The target was the bacterial damage-inducible protein DinB.

Target sequence: MAIKEALLAEYDHEMGTTRKLLERIPEDKLAWKPHDRSMSLGDLSTHLSHLPNWAGPILNDSSYDLSDTPPNPATGTSRAAILDRFDAAVKQARGWMDKGDAEYAARWSLLRGGQEMFSMPRVAAFRSFILNHMIHHRGQLSVYLRLTNVPVPAIYGPSADEG

Starting minibinder: SDEEAEDMRNFLRDMIEFLRENDPEKYKYPADAFLAYASNFYRAQGGDNEALDAYIERSLDNGDAEEKLAALEALLEEMQ

Modelled complex:
């Protein structure tokens, strides 16, 4: 199986799962936080909507320079705006994933002012900075939904008793 | 491997230095991504410090840039 085929199957599943949670965010509570130092629901949801954008530098360039980091995205002001950003980012990133195995195995570098900080295979960067990172924050979002009294799918939680 | 662990330590030093020399709030989302990456690496290498894992998880959840910087520092210290 080509790397792109396995990666696309996982990507589509995980992006679909994340979208189901974003569809449920309570728009009237975007400013709400569970704690003073926590991300607000709006910030967390906006962060999730932006994670697929890592695909641009990872899949299309050989490096990304932290010195060129653009401003943080503005917090979305509505559920619809956050979903529109997520959908656009997911679609755009998916369009770049049709790469060969050699491209996914090639090294991708993080730079600081032109100087390499580290490198790793593109597939590893994609899995770490997009997929794994999103799954962590999606878990956080499911907790936020429960704390704001929004029902969430039962896929979260019950496996803790199966250990 | 020992080489991979040393590479990770060097990455952590470089990221911490970058965040200290720049506005951490501007780079909080890159810092978040890299903290998650480094934390996963630590666990994959057999890291088992439960107090550190809980601290890193809270720092990822709680979100301000100074807490993420402090978590990167704590992880580097553990890996020394």
């Amino acid at each position: 199986m080509a790397i792109k085929e396995a990666l696309l199957a996982e990507y589509d599943h995980e992006m679909g799962t994340t979208r189901k949670l974003l569809e449920r965010i309570p728009e009237d509570k975007l400013a709400w936080k569970p704690h003073d130092r926590s991300m607000s629901l709006g910030d967390l949801s906006t962060h999730l909507s932006h994670l697929p954008n890592w695909a641009g530098p990872i899949l299309n360039d050989s490096s990304y320079d932290l010195s060129d980091t653009p401003p943080n995205p503005a917090t979305g002001t509505s559920r619809a705006a956050i979903l529109d950003r997520f959908d656009a980012a997911v679609k755009q990133a998916r369009g770049w994933m049709d790469k060969g195995d050699a491209e996914y195995a090639a090294r991708w570098s993080l730079l600081r002012g032109g100087q390499e900080m580290f490198s790793m295979p593109r597939v590893a960067a994609f899995r770490s900075f997009i997929l794994n990172h999103m799954i962590h924050h999606r878990g956080q979002l499911s907790v936020y939904l429960r704390l704001t009294n929004v029902p969430v799918p039962a896929i979260y939680g019950p496996s803790a008793d199966e250990g | 491997s020992d080489e991979e662990a040393e590479d990770m330590r060097n990455f952590l030093r470089d990221m911490i230095e970058f965040l200290r020399e720049n506005d951490p709030e501007k780079y909080k989302y890159p810092a978040d991504a890299f903290l998650a990456y480094a934390s996963n690496f630590y666990r994959a290498q057999g890291g088992d410090n439960e107090a550190l894992d809980a601290y890193i998880e809270r720092s990822l959840d709680n979100g301000d840039a100074e807490e993420k910087l402090a978590a990167l520092e704590a992880l580097l210290e553990e890996m020394q």

All structures and outcomes were computed rather than measured, so every effect on binding is a prediction.

Round 1 introduced p.Asp7Glu, p.Asp14Gln and p.Phe34Val into the binder. Asp7 had no steady contact, Asp14 lay against target Met117, and Phe34 against target Leu110, Phe118 and Phe129. Predicted affinity rose sharply, and this variant became the parent, the base for further mutations. Gln14 kept the Met117 contact, while Glu7 and Val34 only grazed DinB. Valine may have relieved crowding, but no mutation was tested alone.

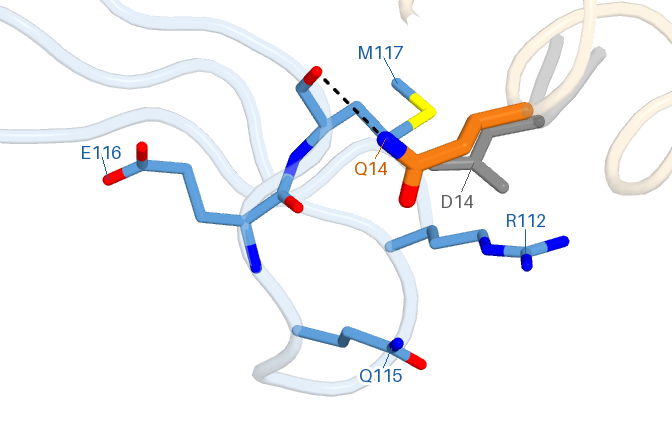
Binder p.Asp14Gln near target Arg112, Gln115 and Met117, with the old side chain gray, the new one orange and target residues blue. Each close-up shows one of several predicted models, with close polar atoms joined by dashes; a bond that most other predictions lack is treated as absent in the text.

Round 2 tried p.Glu17Asp, p.Asp32Lys and p.Val34Phe. Glu17 had formed a salt bridge with target Arg112, Asp32 had hydrogen-bonded to target His47, His133 and His137, and Val34 had brushed target Leu110. Computed binding went down steeply, and the parent stayed. The variant could not be placed reliably. Lysine, unable to accept hydrogen bonds as aspartate does, probably suited the histidines poorly.

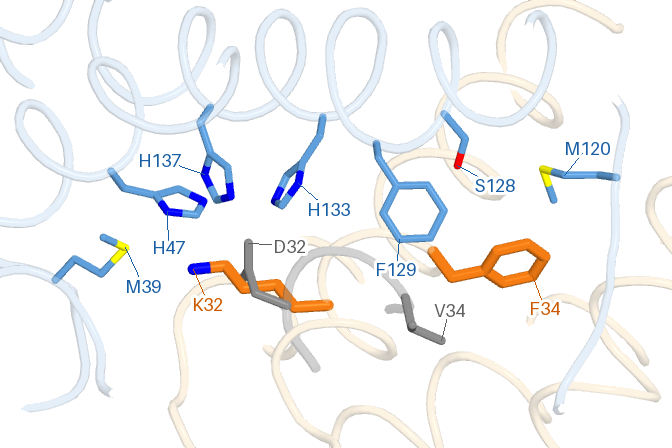
Binder p.Asp32Lys and p.Val34Phe near target His47, Phe129, His133 and His137.

Round 3 combined p.Phe18Trp, p.Pro30His and p.Val34Leu. Phe18 and Pro30 had rested on target Leu66, Phe18 also on target Arg112, and Val34 had barely reached DinB. Predicted binding was greatly reduced. No dependable complex emerged, perhaps because three larger side chains overfilled the interface.

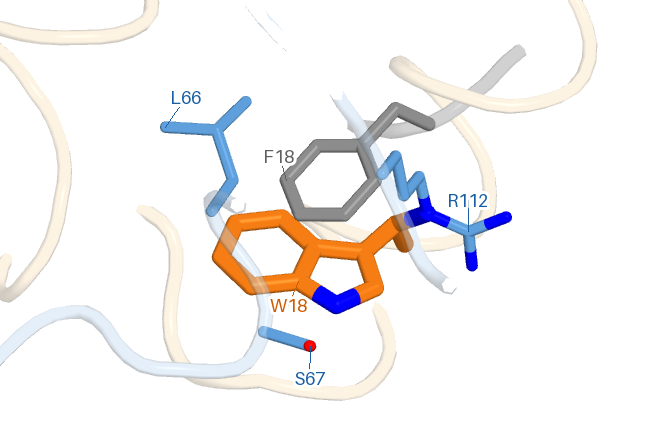
Binder p.Phe18Trp beside target Leu66, Ser67 and Arg112.

In round 4 came p.Gln14Ala, p.Glu21Gln and p.Lys26Ser. Gln14 had touched target Met117, Glu21 had paired with target Arg112, and Lys26 had skimmed target Thr69 and Asn72. Predicted affinity was lower. Ala14 still met Met117, but neutral Gln21 lost the salt bridge, the likeliest cost.

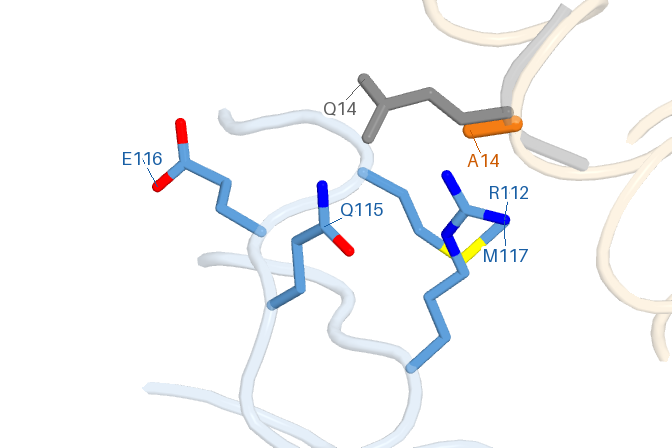
Binder p.Gln14Ala beside target Arg112, Gln115 and Met117.

Round 5 paired p.Asp32Tyr with p.Leu60Thr. Asp32 had bonded to the three target histidines, and Leu60 had leaned on target His136. The pair was expected to reduce affinity considerably. Thr60 kept its contact, whereas Tyr32 lay against target His133 and His136 without the hydrogen bonds, suggesting that bulk could not replace that polar network.

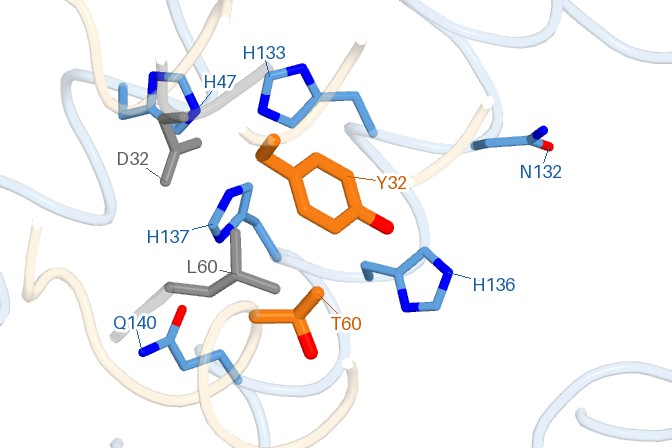
Binder p.Asp32Tyr and p.Leu60Thr among target His47, His133, His136 and His137.

Round 6 brought p.Tyr29Ser, p.Tyr37Asp and p.Asn62Glu. Tyr29 had covered target His47, Asn72 and Pro73, Tyr37 had met target Phe118, Met120 and Ser128, and Asn62 had touched target Arg37. Predicted affinity fell sharply. The binder's placement became uncertain, plausibly because two broad aromatic surfaces were gone.

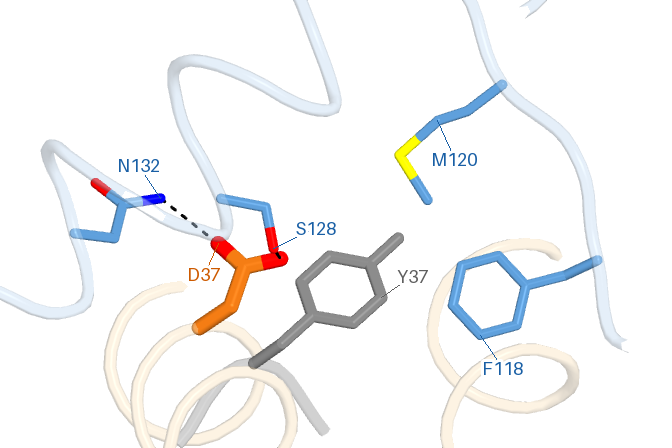
Binder p.Tyr37Asp near target Phe118, Met120 and Ser128.

Round 7 installed three aspartates through p.Gln14Asp, p.Tyr29Asp and p.Pro30Asp. The old residues had contacted target Met117, His47 and Leu66, respectively. Computed binding went far down. Asp29 hydrogen-bonded to target His47 and Asp30 to target Thr69, but binder Asp32 lost two histidine bonds. Placing charge against nonpolar target Trp54 and Leu66 may also have hurt.

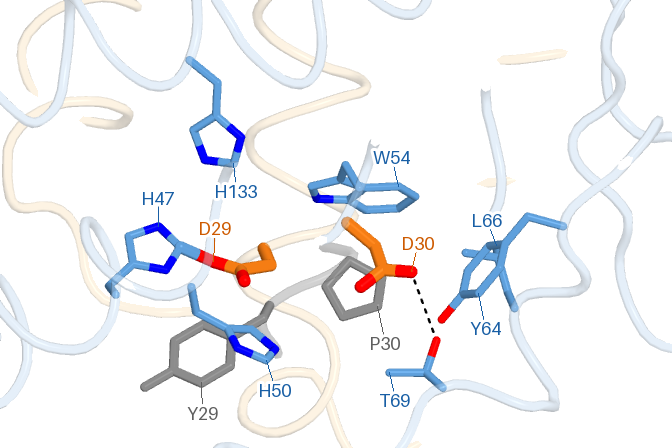
Binder p.Tyr29Asp and p.Pro30Asp near target His47, Trp54, Leu66 and Thr69.

Round 8 tested p.Phe18Ile, p.Glu21Asp and p.Pro30Tyr. Phe18 and Glu21 had engaged target Arg112, while Phe18 and Pro30 had shared target Leu66. Predicted affinity was much lower. Tyr30 spread onto target Trp54, Tyr64 and Thr69, yet binder Asp32 lost its bond to target His47. Asp21 made no steady contact, apparently too short to reach the arginine.

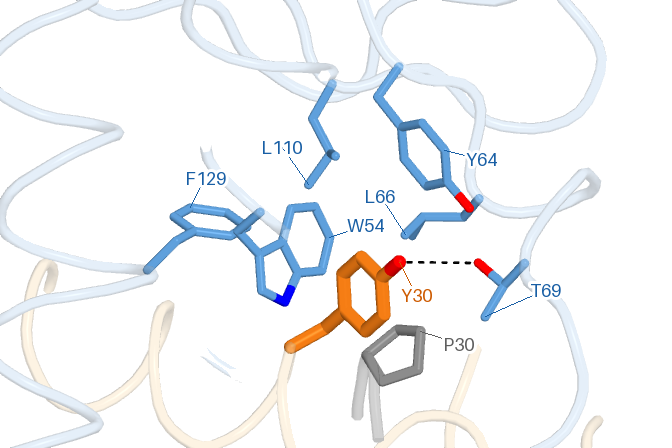
Binder p.Pro30Tyr among target Trp54, Tyr64, Leu66 and Thr69.

Round 9 made p.Glu25Pro, p.Tyr29Glu and p.Asp61Ser. Glu25 had bonded through its backbone to target Asn72, Tyr29 had covered target His47, and Asp61 had shared a backbone hydrogen bond with target Met39. Predicted binding was strongly reduced. Pro25 kept its bond and Glu29 gained one to target Trp54, but the Met39 link vanished, as did another between binder Gly63 and target Arg37. A looser hold on that target loop may have contributed.

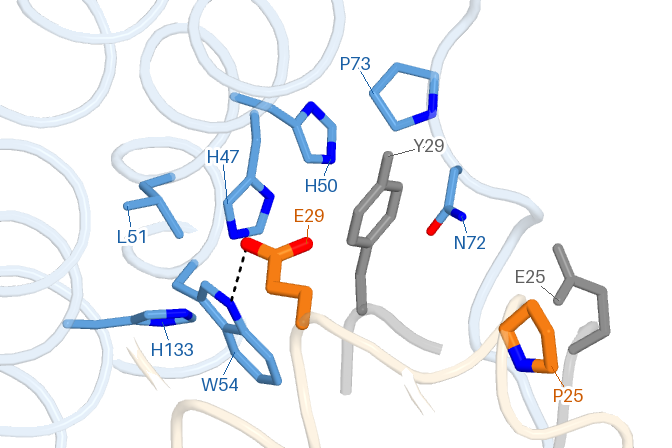
Binder p.Tyr29Glu and p.Glu25Pro near target His47, Trp54 and Asn72.

Round 10 paired p.Asp61Asn with p.Glu67Asn. Asp61 had contacted target Met39 and Gln140, and Glu67 had formed a salt bridge with target Arg37. Predicted binding was improved, and both mutations entered the parent. Asn67 gave up the bridge, but Asn61 added hydrogen bonds to target Ser38 and Tyr144. Its amide, both donor and acceptor, possibly suited those hydroxyl-bearing residues, though its effect was not isolated.

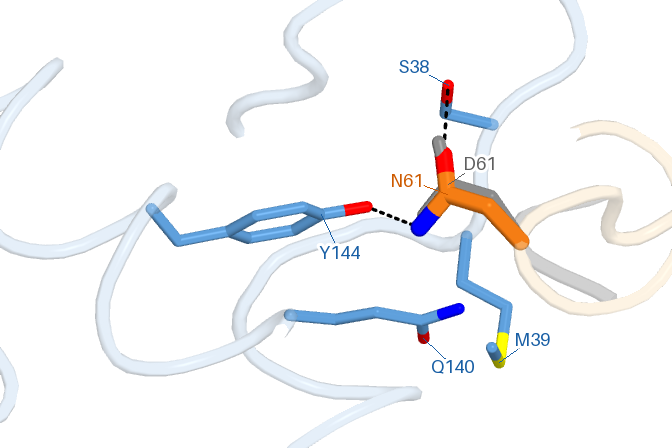
Binder p.Asp61Asn beside target Ser38, Met39, Gln140 and Tyr144.

Round 11 tried p.Glu7Leu and p.Leu60Met, where Glu7 had grazed target Phe118 and Leu60 had rested on target His136. Computed binding went down. Both contacts persisted, but binder Asn61 lost its two added bonds, and binder Asp32 its bond to target His133, so the cost may have been indirect.

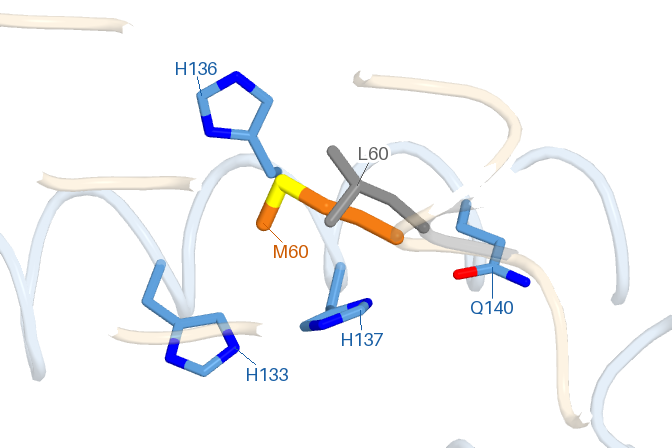
Binder p.Leu60Met beside target His133, His136, His137 and Gln140.

Round 12 introduced p.Glu7Arg, p.Phe11Arg and p.Glu21Lys along the binder's first helix. Glu7 had brushed target Phe118, Phe11 had nestled among target Leu110, Met117 and Phe118, and Glu21 had paired with target Arg112. Predicted affinity fell steeply. There was no trustworthy arrangement to inspect, but positive charge presumably suited neither the hydrophobic patch nor the arginine.

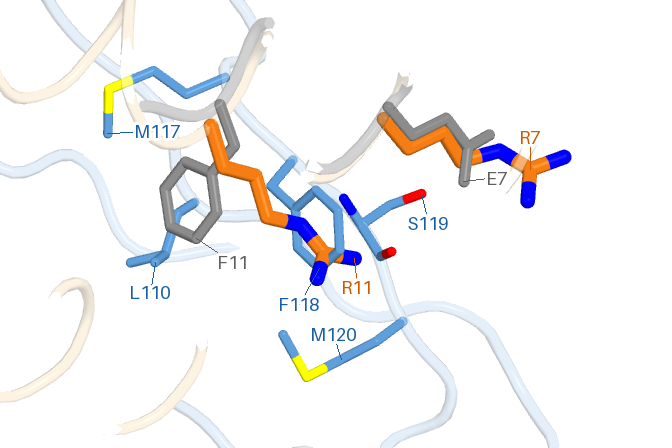
Binder p.Phe11Arg and p.Glu7Arg, overlaid on the parent's pose, near target Leu110, Met117 and Phe118.

Round 13 combined p.Tyr29Arg, p.Asp32His and p.Tyr37Leu. Tyr29 had touched target His47 and Asn72, Asp32 had bonded to target His133 and His137, and Tyr37 had spanned target Phe118, Met120, Ser128 and Phe129. Predicted affinity was far lower. Arg29 bonded to the target loop around Asn72, His32 kept only the His137 bond, and Leu37 reached only Phe118 and Met120. The losses seemingly outweighed the new loop bonds.

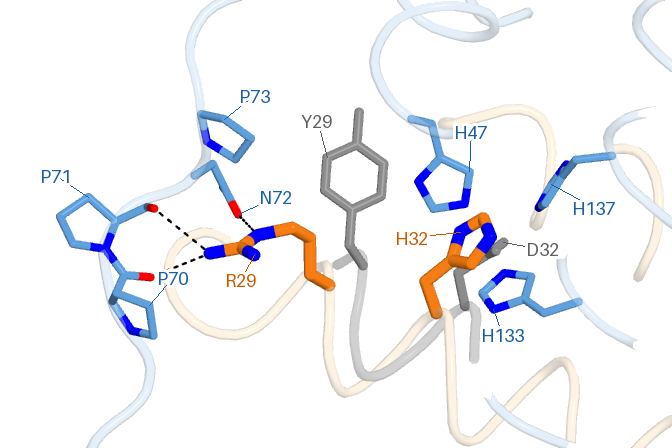
Binder p.Tyr29Arg and p.Asp32His near target His47, Asn72, His133 and His137.

In round 14 came p.Pro30Asn, p.Tyr37Leu and p.Asn61Asp. Pro30 had sat on target Leu66, Tyr37 on the patch around target Met120, and Asn61 had bonded to target Ser38, Met39 and Tyr144. These mutations were expected to reduce affinity greatly. Asn30 made only glancing contacts, Leu37 lost target Ser128, and Asp61 traded Ser38 and Tyr144 for target His136. Binder Asp32 also lost both histidine bonds, a plausible source of the drop.

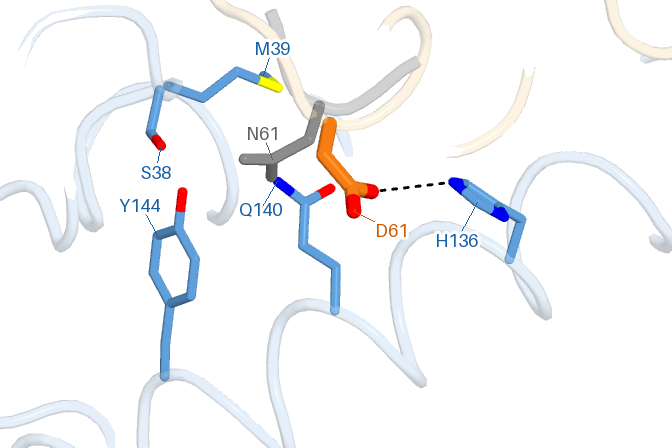
Binder p.Asn61Asp near target Ser38, Met39, His136 and Tyr144.

Round 15 tested p.Glu17Asp, p.Glu57Lys and p.Asn61Ser. Glu17 had paired with target Arg112, Glu57 had skimmed target Gln140, and Asn61 had held target Ser38, Met39 and Tyr144. Computed binding went down markedly. Lys57 made a backbone hydrogen bond to target His136, but Asp17 lost the salt bridge and Ser61 those three bonds. Shortening both side chains probably mattered.

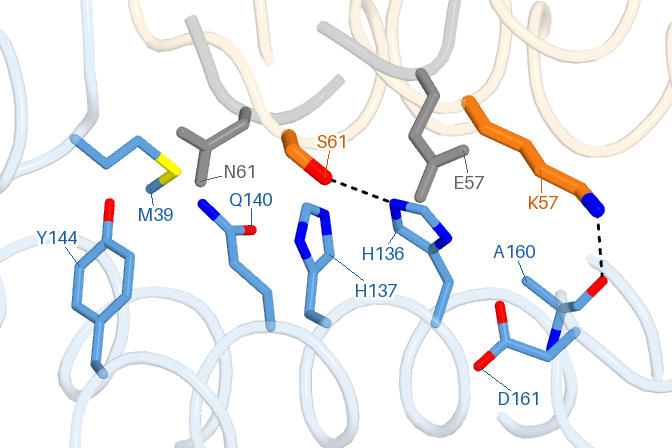
Binder p.Asn61Ser and p.Glu57Lys near target Met39, His136, Gln140 and Tyr144.

Round 16 brought p.Ala36Asp, p.Glu57Asp and p.Asn61Asp. Ala36 had barely reached target His133, Glu57 had grazed target Gln140, and Asn61 had made the same three bonds. Predicted affinity rose, making this variant the parent. Asp36 hydrogen-bonded to His133, Asp57 brushed target His136, and Asp61 retained target Met39 and Gln140, while binder Asp64 gained a salt bridge with target Arg37. The extra histidine bond and salt bridge may have outweighed the asparagine's lost bonds.

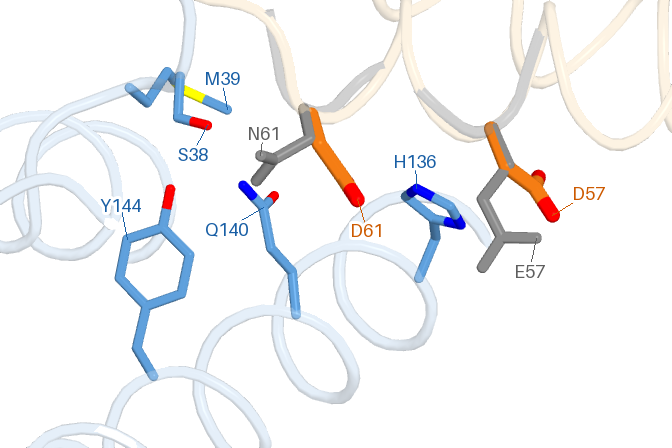
Binder p.Asn61Asp and p.Glu57Asp near target Ser38, Met39, His136 and Gln140.

Round 17 made p.Phe18Tyr, p.Tyr29Glu and p.Asp32Ser. Phe18 had contacted target Leu66 and Arg112, Tyr29 target His47 and Asn72, and Asp32 target His133 and His137. Predicted binding was severely reduced. No reliable complex was obtained, though the changes at 29 and 32 removed a ring and a carboxylate that had already seemed important.

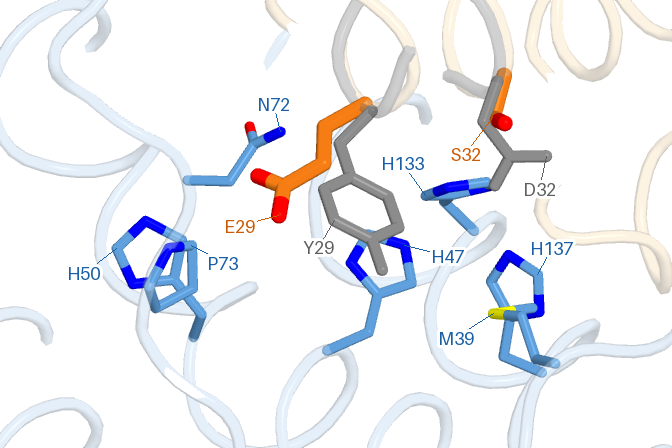
Binder p.Tyr29Glu and p.Asp32Ser, overlaid on the parent's pose, near target His47, Asn72, His133 and His137.

Round 18 tried p.Tyr37Glu, p.Asp57Met and p.Asp61Ile. Tyr37 had covered the patch around target Met120, Asp57 had brushed target His136, and Asp61 had met target Met39 and Gln140. Predicted affinity fell a long way. The binder's position was unresolved, perhaps because charge now faced a greasy surface and a greasy side chain faced a polar one.

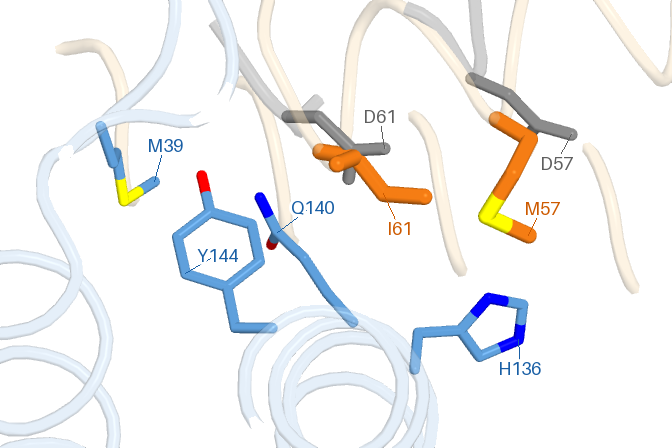
Binder p.Asp61Ile and p.Asp57Met near target Met39, His136, Gln140 and Tyr144.

The best design was the parent from round 16, with far higher predicted affinity than the start. It carried p.Asp7Glu, p.Asp14Gln, p.Phe34Val, p.Ala36Asp, p.Glu57Asp and p.Glu67Asn, with position 61 back at aspartate.

Final sequence: SDEEAEEMRNFLRQMIEFLRENDPEKYKYPADAVLDYASNFYRAQGGDNEALDAYIDRSLDNGDAENKLAALEALLEEMQ

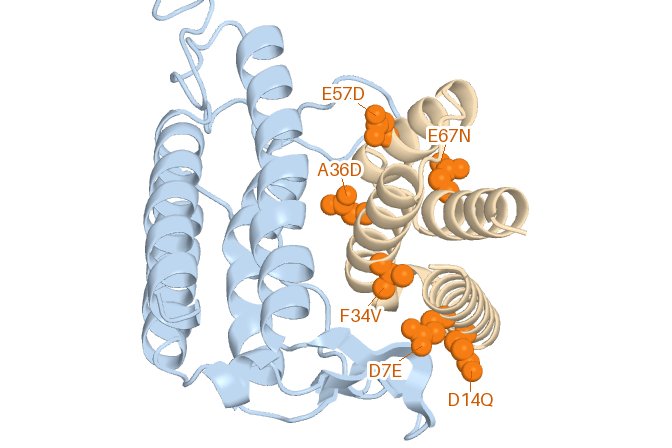
The final complex, with DinB pale blue, the binder pale orange and side chains that differ from the start as orange spheres.

Because mutations came in groups, the preferences at single positions remained inferences. The predictions favored short carboxylates at binder positions 32 and 36, facing the target's histidines, and glutamates at 17 and 21, long enough to reach target Arg112. They favored aromatic rings at binder positions 11, 18, 29 and 37, compact Pro30 and Val34, and Leu60 against target His136. At binder position 61, either aspartate or asparagine preserved the backbone link to target Met39. They disfavored replacing binder Asp32, shortening the two glutamates, adding bulk at 30 or 34, and putting charge against DinB's hydrophobic patches.